The starting design is a 94-residue minibinder that lays its second and third helices across a loop-rich surface of its target, a GntR family transcriptional regulator from Desulfuromonadaceae. All structures are models, and computation alone decides whether a mutation strengthens, weakens or maintains binding.

Target: MPDQSLEYKVYQQIKDMMLNFDIVPGQRIVITELAEKLGVSRTPVKMALIMLSKEGFVDYAPRQSCYTIHQYSKEELDSLHDFRVLLELGALPKSIENLTPAKMKELEKKAQDFKRAGDIDKRELRFMLDLSFHSCFVDLAGSPYLSEAYREVYQRFFMRRRISNFFGDRYTHAFAEHEEILEAFRQRDAERAKRAICTHAAATKEFVDSIYF

Starting design: SMSKEDIKKLVKELKELAKSILKEDPEMTKEQVHLMLLYKLDAGLEKKLAPIYKKFLKMKKEDKEEGKKLGDEIKAKVYESLEIIKIVKDGLED

This is the structural model for those sequences.
């Protein structure tokens, strides 16, 4: 349930700026400039930065008494990637066991929604639709803790993608990779699903690594 | 579109900027500064796409043929932009 306080609104605005690369990973935050840009006083900005710091989205540098946008190292991103995959694979046995015809249709619809948003007109929506598809089969395992952890790690891993979000061959290949996951679920074939998930995840990571690392 | 000479100039400018940042922020590593500059470059390249992207969104419904042309142009510019980022990344590492 979202908090409607001024501090929470500022918190969301800063997260939106981070998502849009209006402020980039590693960038120092000048509180006065940020407050002016957002049209608020410094206090709600500082409170929002404390909230973001507790969540690991910004770092406090005590010697400089300033905040910086957290910059994930390649090692940290590799760890987030590994954890995301672990959570998806850990969900598989229960997700397949709990699969119903109605849920299978929901998975197919979410994959189709991602495919239909595959042209360049809804690029900001694409990661939300990708998350929606992945969350659908992870949530099917019936563990609220697993589902919450998955959403958090997914957001941290994917929030750093900008120019490649317009479109590209990577996005088209993701359609086929999603379909392979769907087919494994249709057949209730856990080993096929594991291979499809690992192949999809590795291809995405290799693409992002080729740009930045 | 940027020429090879323009990209080489950009790499030199970013190397000088990185040296300046490292002097001002000794707690940052060279790798951290380079990655931050790559993110800034990425954002700048995306901003250059924004006008044609807005036109594409309008034209894809009003004129299917012009919409396709704009979509193809955006695709080409995205590939070019990704290539620029990779070349700059390699140039900064050297």
């Amino acid at each position: 349930m979202p908090d409607q306080s001024l501090e929470y609104k500022v918190y969301q605005q800063i997260k939106d700026m981070m998502l849009n690369f209006d402020i980039v990973p590693g960038q120092r935050i000048v509180i006065t400039e940020l407050a002016e840009k957002l049209g608020v006083s410094r206090t709600p900005v500082k409170m929002a930065l404390i909230m973001l710091s507790k969540e690991g989205f910004v770092d406090y540098a005590p010697r400089q008494s300033c905040y910086t946008i957290h910059q994930y190292s390649k090692e940290e991103l590799d760890s987030l990637h590994d954890f995301r995959v672990l959570l998806e694979l850990g969900a598989l046995p229960k997700s397949i066991e709990n699969l119903t015809p109605a849920k299978m249709k929901e998975l197919e619809k979410k994959a189709q929604d991602f495919k239909r948003a595959g042209d360049i007109d809804k690029r900001e929506l694409r990661f939300m639709l990708d998350l929606s598809f992945h969350s659908c089969f992870v949530d099917l395992a019936g563990s609220p803790y697993l589902s919450e952890a998955y959403r958090e790690v997914y957001q941290r891993f994917f929030m750093r993608r900008r120019i490649s979000n317009f479109f590209g061959d990577r996005y088209t290949h993701a359609f086929a990779e999603h379909e392979e996951i769907l087919e494994a679920f249709r057949q209730r074939d856990a080993e096929r699903a594991k291979r499809a998930i690992c192949t999809h995840a590795a291809a995405t990571k290799e693409f992002v690594d080729s740009i930045y690392f | 579109s940027m020429s090879k000479e323009d990209i080489k100039k950009l790499v030199k400018e970013l190397k000088e900027l990185a040296k300046s940042i490292l002097k001002e922020d000794p707690e940052m590593t060279k790798e951290q500064v380079h990655l931050m500059l790559l993110y800034k470059l990425d954002a700048g390249l995306e901003k250059k796409l924004a006008p044609i992207y807005k036109k594409f969104l309008k034209m894809k419904k009003e004129d299917k043929e012009e919409g396709k042309k704009l979509g193809d142009e955006i695709k080409a510019k995205v590939y070019e932009s990704l290539e620029i980022i990779k070349i700059v990344k390699d140039g900064l590492e050297d």

On binder helix 2, Tyr39 rests against target Phe21, Val24, Pro25 and Tyr212, while Glu46 forms salt bridges with target Arg123 and Arg162. Farther along, binder Tyr53 and Phe56 meet target Ile120. Helix 3 covers target Ile163, Phe166, Phe167 and Ile211. Every mutation is in the binder, and each design is compared with its parent, the best design up to that point.

Design 1 combines p.Tyr39Leu, p.Glu46Asp and p.Lys60Ser and is strongly disfavored by the calculation. No reliable pose emerges. Leucine lacks the ring that lay against target Phe21 and Tyr212, and the shorter aspartate may not reach the target arginines, but these effects cannot be separated.

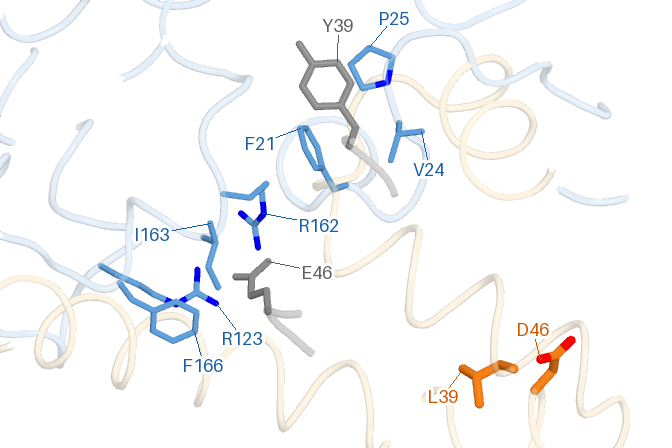
p.Tyr39Leu and p.Glu46Asp overlaid on the parent's pose near target Phe21, Pro25, Arg123 and Arg162, with old side chains gray, new ones orange and target residues blue. Here and below, any dashes link polar atoms that lie close in one sampled model; some don't hold up in repeat predictions, and the text doesn't count them.

Design 2 carries p.Phe56Tyr alone, which is predicted to be beneficial. The ring stays against target Ile120, and the new hydroxyl can supply the hydrogen bond now made to target Asp121. Tyrosine thus appears to suit a spot where nonpolar and acidic residues adjoin. This design becomes the parent.

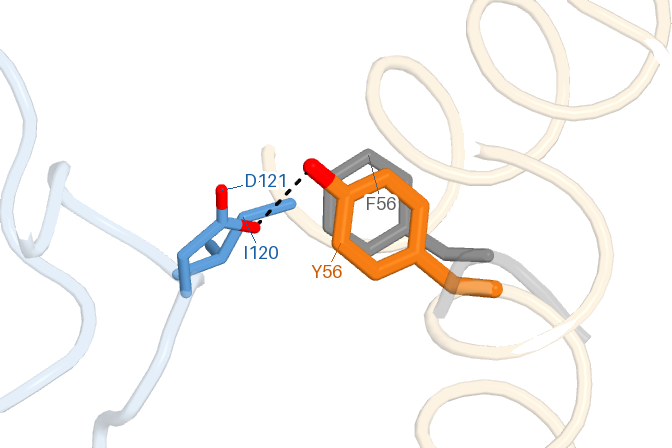
p.Phe56Tyr beside target Ile120 and Asp121.

For design 3, with p.Leu35Gly, p.Ile85Leu and p.Lys86Leu, the predicted effect is strongly negative, and the binder cannot be placed confidently. Glycine removes the side chain lying against target Gln71, Tyr212 and Phe213 and tends to destabilize helices. That is a plausible cause, since the other replaced residues only graze the target.

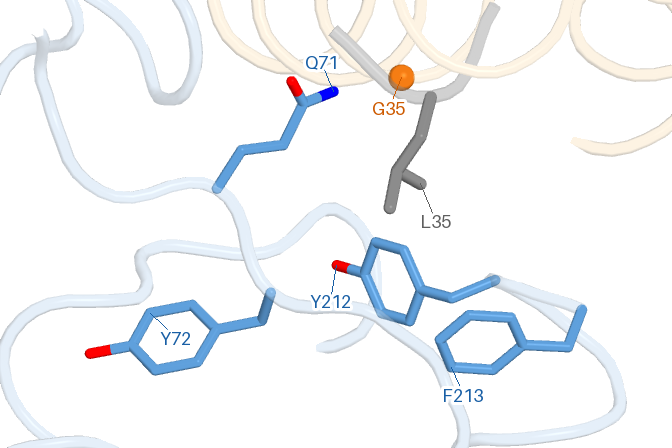
p.Leu35Gly near target Gln71, Tyr212 and Phe213.

Design 4 introduces p.Tyr39Phe, p.Tyr56Val and p.Ser81Arg, a set predicted to be highly deleterious. Binder Phe39 keeps the tyrosine's packing partners, but Val56 loses both Ile120 and Asp121 of the target. Binder Arg81 hydrogen-bonds to target Asn165 yet brings its positive charge close to target Arg123. The lost contacts and likely repulsion may both contribute.

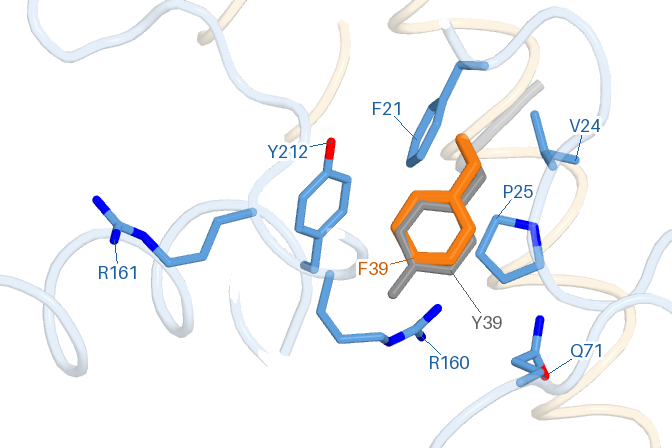
p.Tyr39Phe among target Phe21, Val24, Pro25 and Tyr212.

The single mutation in design 5, p.Ile85Tyr, is heavily disfavored by the calculation and leaves no dependable pose. The isoleucine only brushes target Ile163 and Ile211, so lost contacts explain little. The larger ring may not fit, or may disturb the binder's own packing.

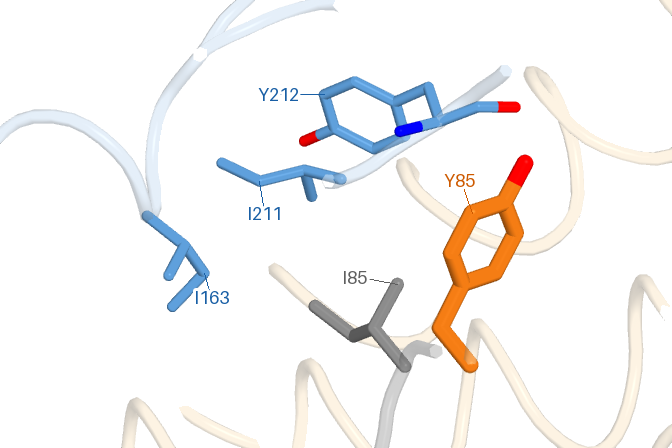
p.Ile85Tyr overlaid on the parent's pose near target Ile163, Ile211 and Tyr212.

In design 6, p.Tyr39Thr, p.Lys40Ala and p.Ile85Leu have a large negative predicted effect. Binder Thr39 retains target Phe21 and Pro25 but no longer reaches Val24 or Tyr212, and binder Ala40 scarcely meets that valine. Binder Leu85 does settle against target Ile211, apparently without compensating for the smaller side chains on helix 2.

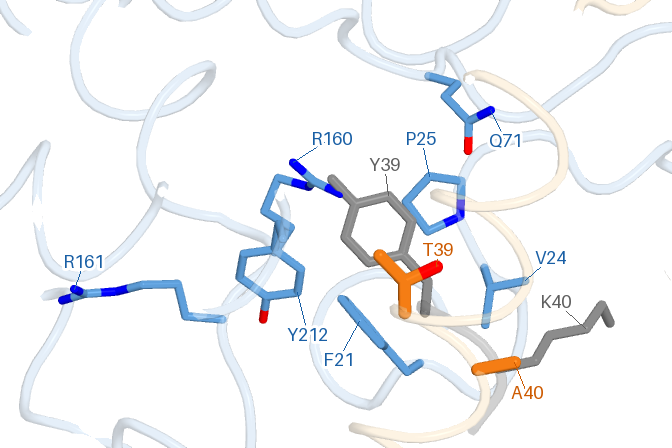
p.Tyr39Thr and p.Lys40Ala near target Phe21, Val24, Pro25 and Tyr212.

Design 7, comprising p.Met36Tyr, p.Tyr56Met and p.Lys89Ile, is predicted to be markedly deleterious. Binder Tyr36 trades target Gly26 for Val24, and the pose moves. Binder Met56 and Ile89 make no lasting contact, giving up target Ile120 and Asp121 at one end of the interface and Tyr212 and Phe213 at the other.

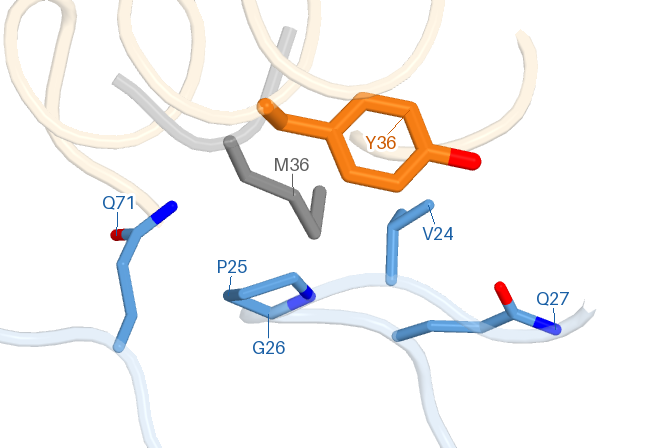
p.Met36Tyr beside target Val24, Gly26 and Gln27.

With p.Asp25Gln, p.Tyr56Lys, p.Val78Met and p.Lys89Phe, design 8 is strongly disfavored by the calculation. Lysine at binder position 56 could in principle pair with target Asp121, but no credible pose supports this. The set also replaces the valine against target Phe166, and no single cause can be identified.

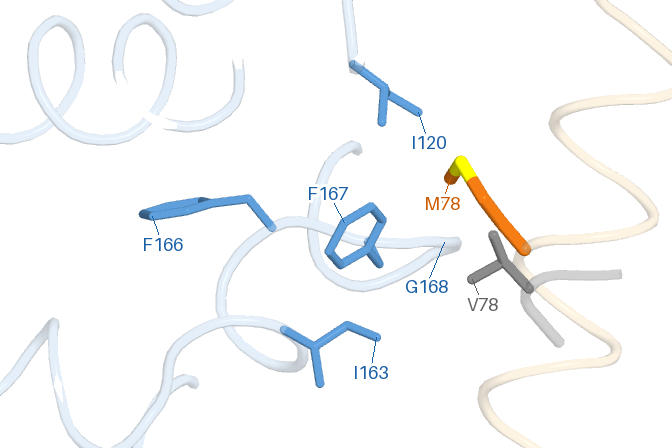
p.Val78Met near target Ile163, Phe166 and Phe167.

Design 9 contains p.Asp25Ile, p.Asp42Asn and p.Val78Phe, and the predicted effect is sharply negative, with the binder's placement uncertain. The parent's Asp42 hydrogen-bonds to target Tyr212 and the Ile163 backbone, which asparagine might not reproduce. Alternatively, phenylalanine may be too bulky beside target Phe166.

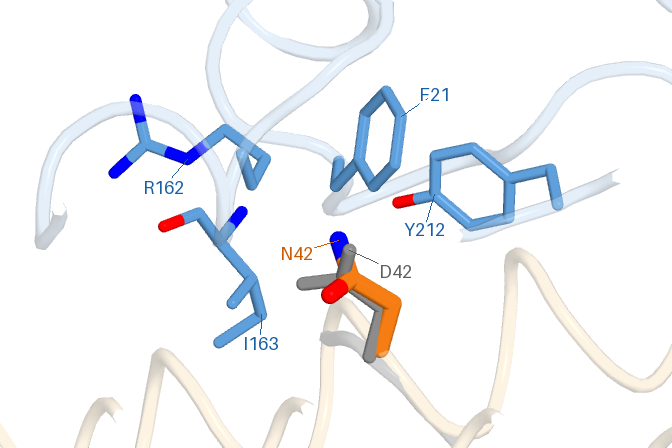
p.Asp42Asn overlaid on the parent's pose near target Arg162, Ile163 and Tyr212.

Design 10 tests p.Met36Phe by itself, and the mutation is predicted to be neutral. The ring keeps the methionine's contacts with target Gly26 and Gln27 and adds Val24, while binder Leu49 loses target Phe166. Gain and loss may cancel, and design 2 remains the parent.

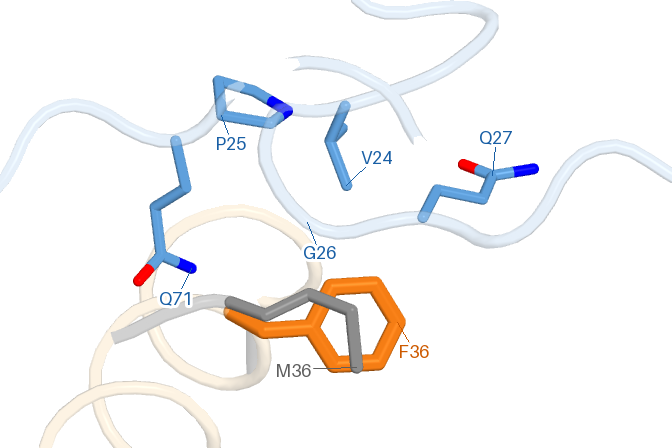
p.Met36Phe beside target Val24, Gly26 and Gln27.

Together, p.Glu16Lys, p.Tyr39Glu, p.Ile74Leu and p.Val78Ile in design 11 are predicted to be severely deleterious. Binder Glu39 keeps only target Pro25, and its charge is probably ill suited to this nonpolar patch. Binder Leu74 loses target Ile120, and Ile78 switches from target Phe166 to Phe167. Binder position 16 stays outside the interface.

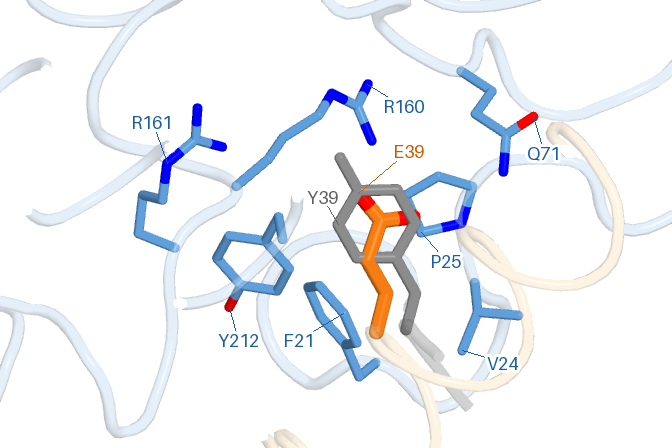
p.Tyr39Glu near target Phe21, Val24, Pro25 and Tyr212.

Design 12 brings p.Ala43Val, p.Lys47Arg, p.Lys60Leu and p.Lys75Leu and is disfavored by the calculation, though less severely. Binder Val43 keeps target Phe21, Arg47 gains a salt bridge to target Asp22, and Leu75 meets target Phe167. These additions seem not to repay the loss of the salt bridges from binder Lys60 and Lys75 to target Asp121 and Asp119, respectively.

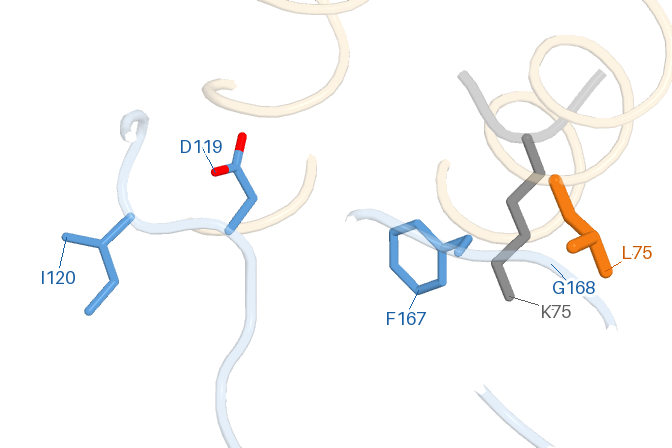
p.Lys75Leu near target Asp119 and Phe167.

For p.Met28Arg, p.Asp42Val and p.Leu49Met in design 13, the predicted effect is positive. Binder Arg28 hydrogen-bonds to the backbone of target Gly26, which methionine only grazed, and Met49 preserves the contact with target Phe166. Binder Val42 exchanges the aspartate's hydrogen bonds for packing against target Phe167 and Tyr212, perhaps avoiding the cost of burying a charge. The pose also shifts, so credit cannot be apportioned. All three mutations pass into the new parent.

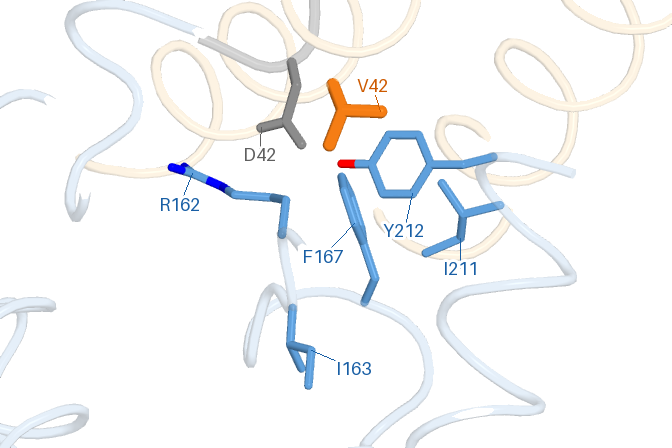
p.Asp42Val among target Ile163, Phe167 and Tyr212.

Design 14 adds p.Met36Phe, p.Glu46Arg, p.Val78Ser and p.Leu82Ile and is favored by the calculation. The charge reversal at binder position 46 abandons target Arg123 for salt bridges with Asp22 and Glu124 and a hydrogen bond to the Asn20 backbone. Binder Ser78 gives up aromatic packing to hydrogen-bond with the backbone of target Gly168, while Ile82 extends from target Phe167 to Ile163 and Ile211. Binder Phe36 again adds target Val24, but its earlier neutrality suggests that the gain arises elsewhere. This design takes over as parent.

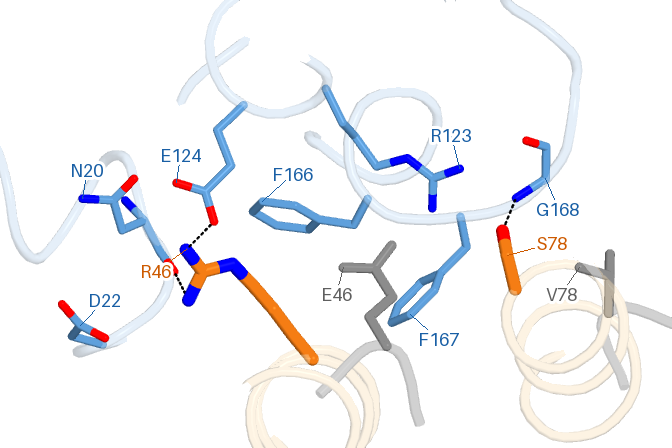
p.Glu46Arg and p.Val78Ser near target Asn20, Asp22, Arg123, Glu124 and Gly168.

In design 15, p.Gln32His, p.Leu35Ile and p.Lys89Leu are predicted to be strongly deleterious, and no trustworthy pose results. The parent's Gln32 makes a backbone hydrogen bond with target Gln71, while its Leu35 and Lys89 both lie against target Tyr212 and Phe213. Altered branching and the loss of lysine's long chain may spoil that fit.

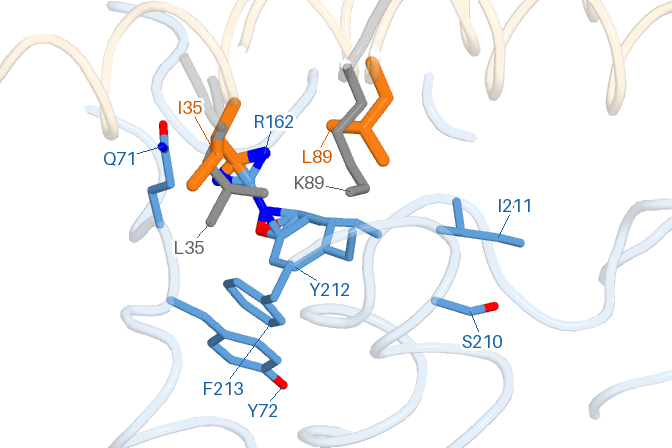
p.Leu35Ile and p.Lys89Leu near target Gln71, Ile211, Tyr212 and Phe213.

Design 16 makes p.Tyr56Asn, p.Ile85Phe and p.Lys86Asn, with a large negative predicted effect and an unresolved pose. The asparagines remove the ring against target Ile120 and the lysine chain against target Ile211. Phenylalanine at binder position 85 may share the difficulty of the earlier tyrosine.

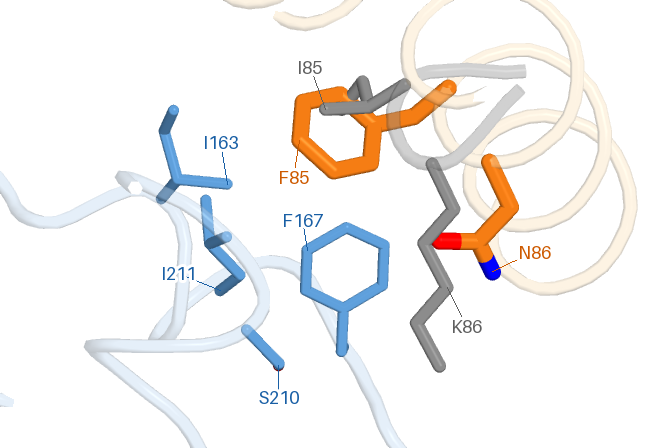
p.Ile85Phe and p.Lys86Asn near target Ile163, Phe167 and Ile211.

The best design overall is design 14, which carries p.Met28Arg, p.Met36Phe, p.Asp42Val, p.Glu46Arg, p.Leu49Met, p.Phe56Tyr, p.Val78Ser and p.Leu82Ile. Its interface is modelled confidently, and the calculation strongly favors it over the start.

Final design: SMSKEDIKKLVKELKELAKSILKEDPERTKEQVHLFLLYKLVAGLRKKMAPIYKKYLKMKKEDKEEGKKLGDEIKAKSYESIEIIKIVKDGLED

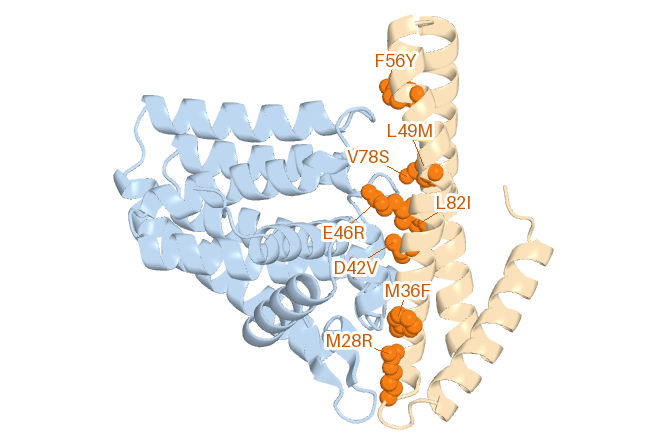
The final complex, with the target pale blue, the binder pale orange and side chains that differ from the start as orange spheres.

Against this target, the predictions favor a nonpolar center bordered by matched polar groups. Binder Tyr39 covers the target's Phe21 patch, binder Leu35 and Lys89 meet target Tyr212 and Phe213, and aliphatic side chains at binder positions 42, 82 and 85 fit around target Ile163, Phe167 and Ile211. Toward the edges, the favored arrangement has binder Tyr56 and Lys60 facing target Asp121, and binder Arg46 reaching target Asp22 and Glu124. Binder Arg28 and Ser78 engage the target backbone.

The predictions argue against aromatic rings at binder position 85, small or charged residues at 39, nonaromatic residues at 56, arginine at 81 and removal of the lysines at 60 and 75. Only the benefit of Tyr56, the cost of Tyr85 and the neutrality of Phe36 rest on single mutations; the other preferences are inferred from combinations.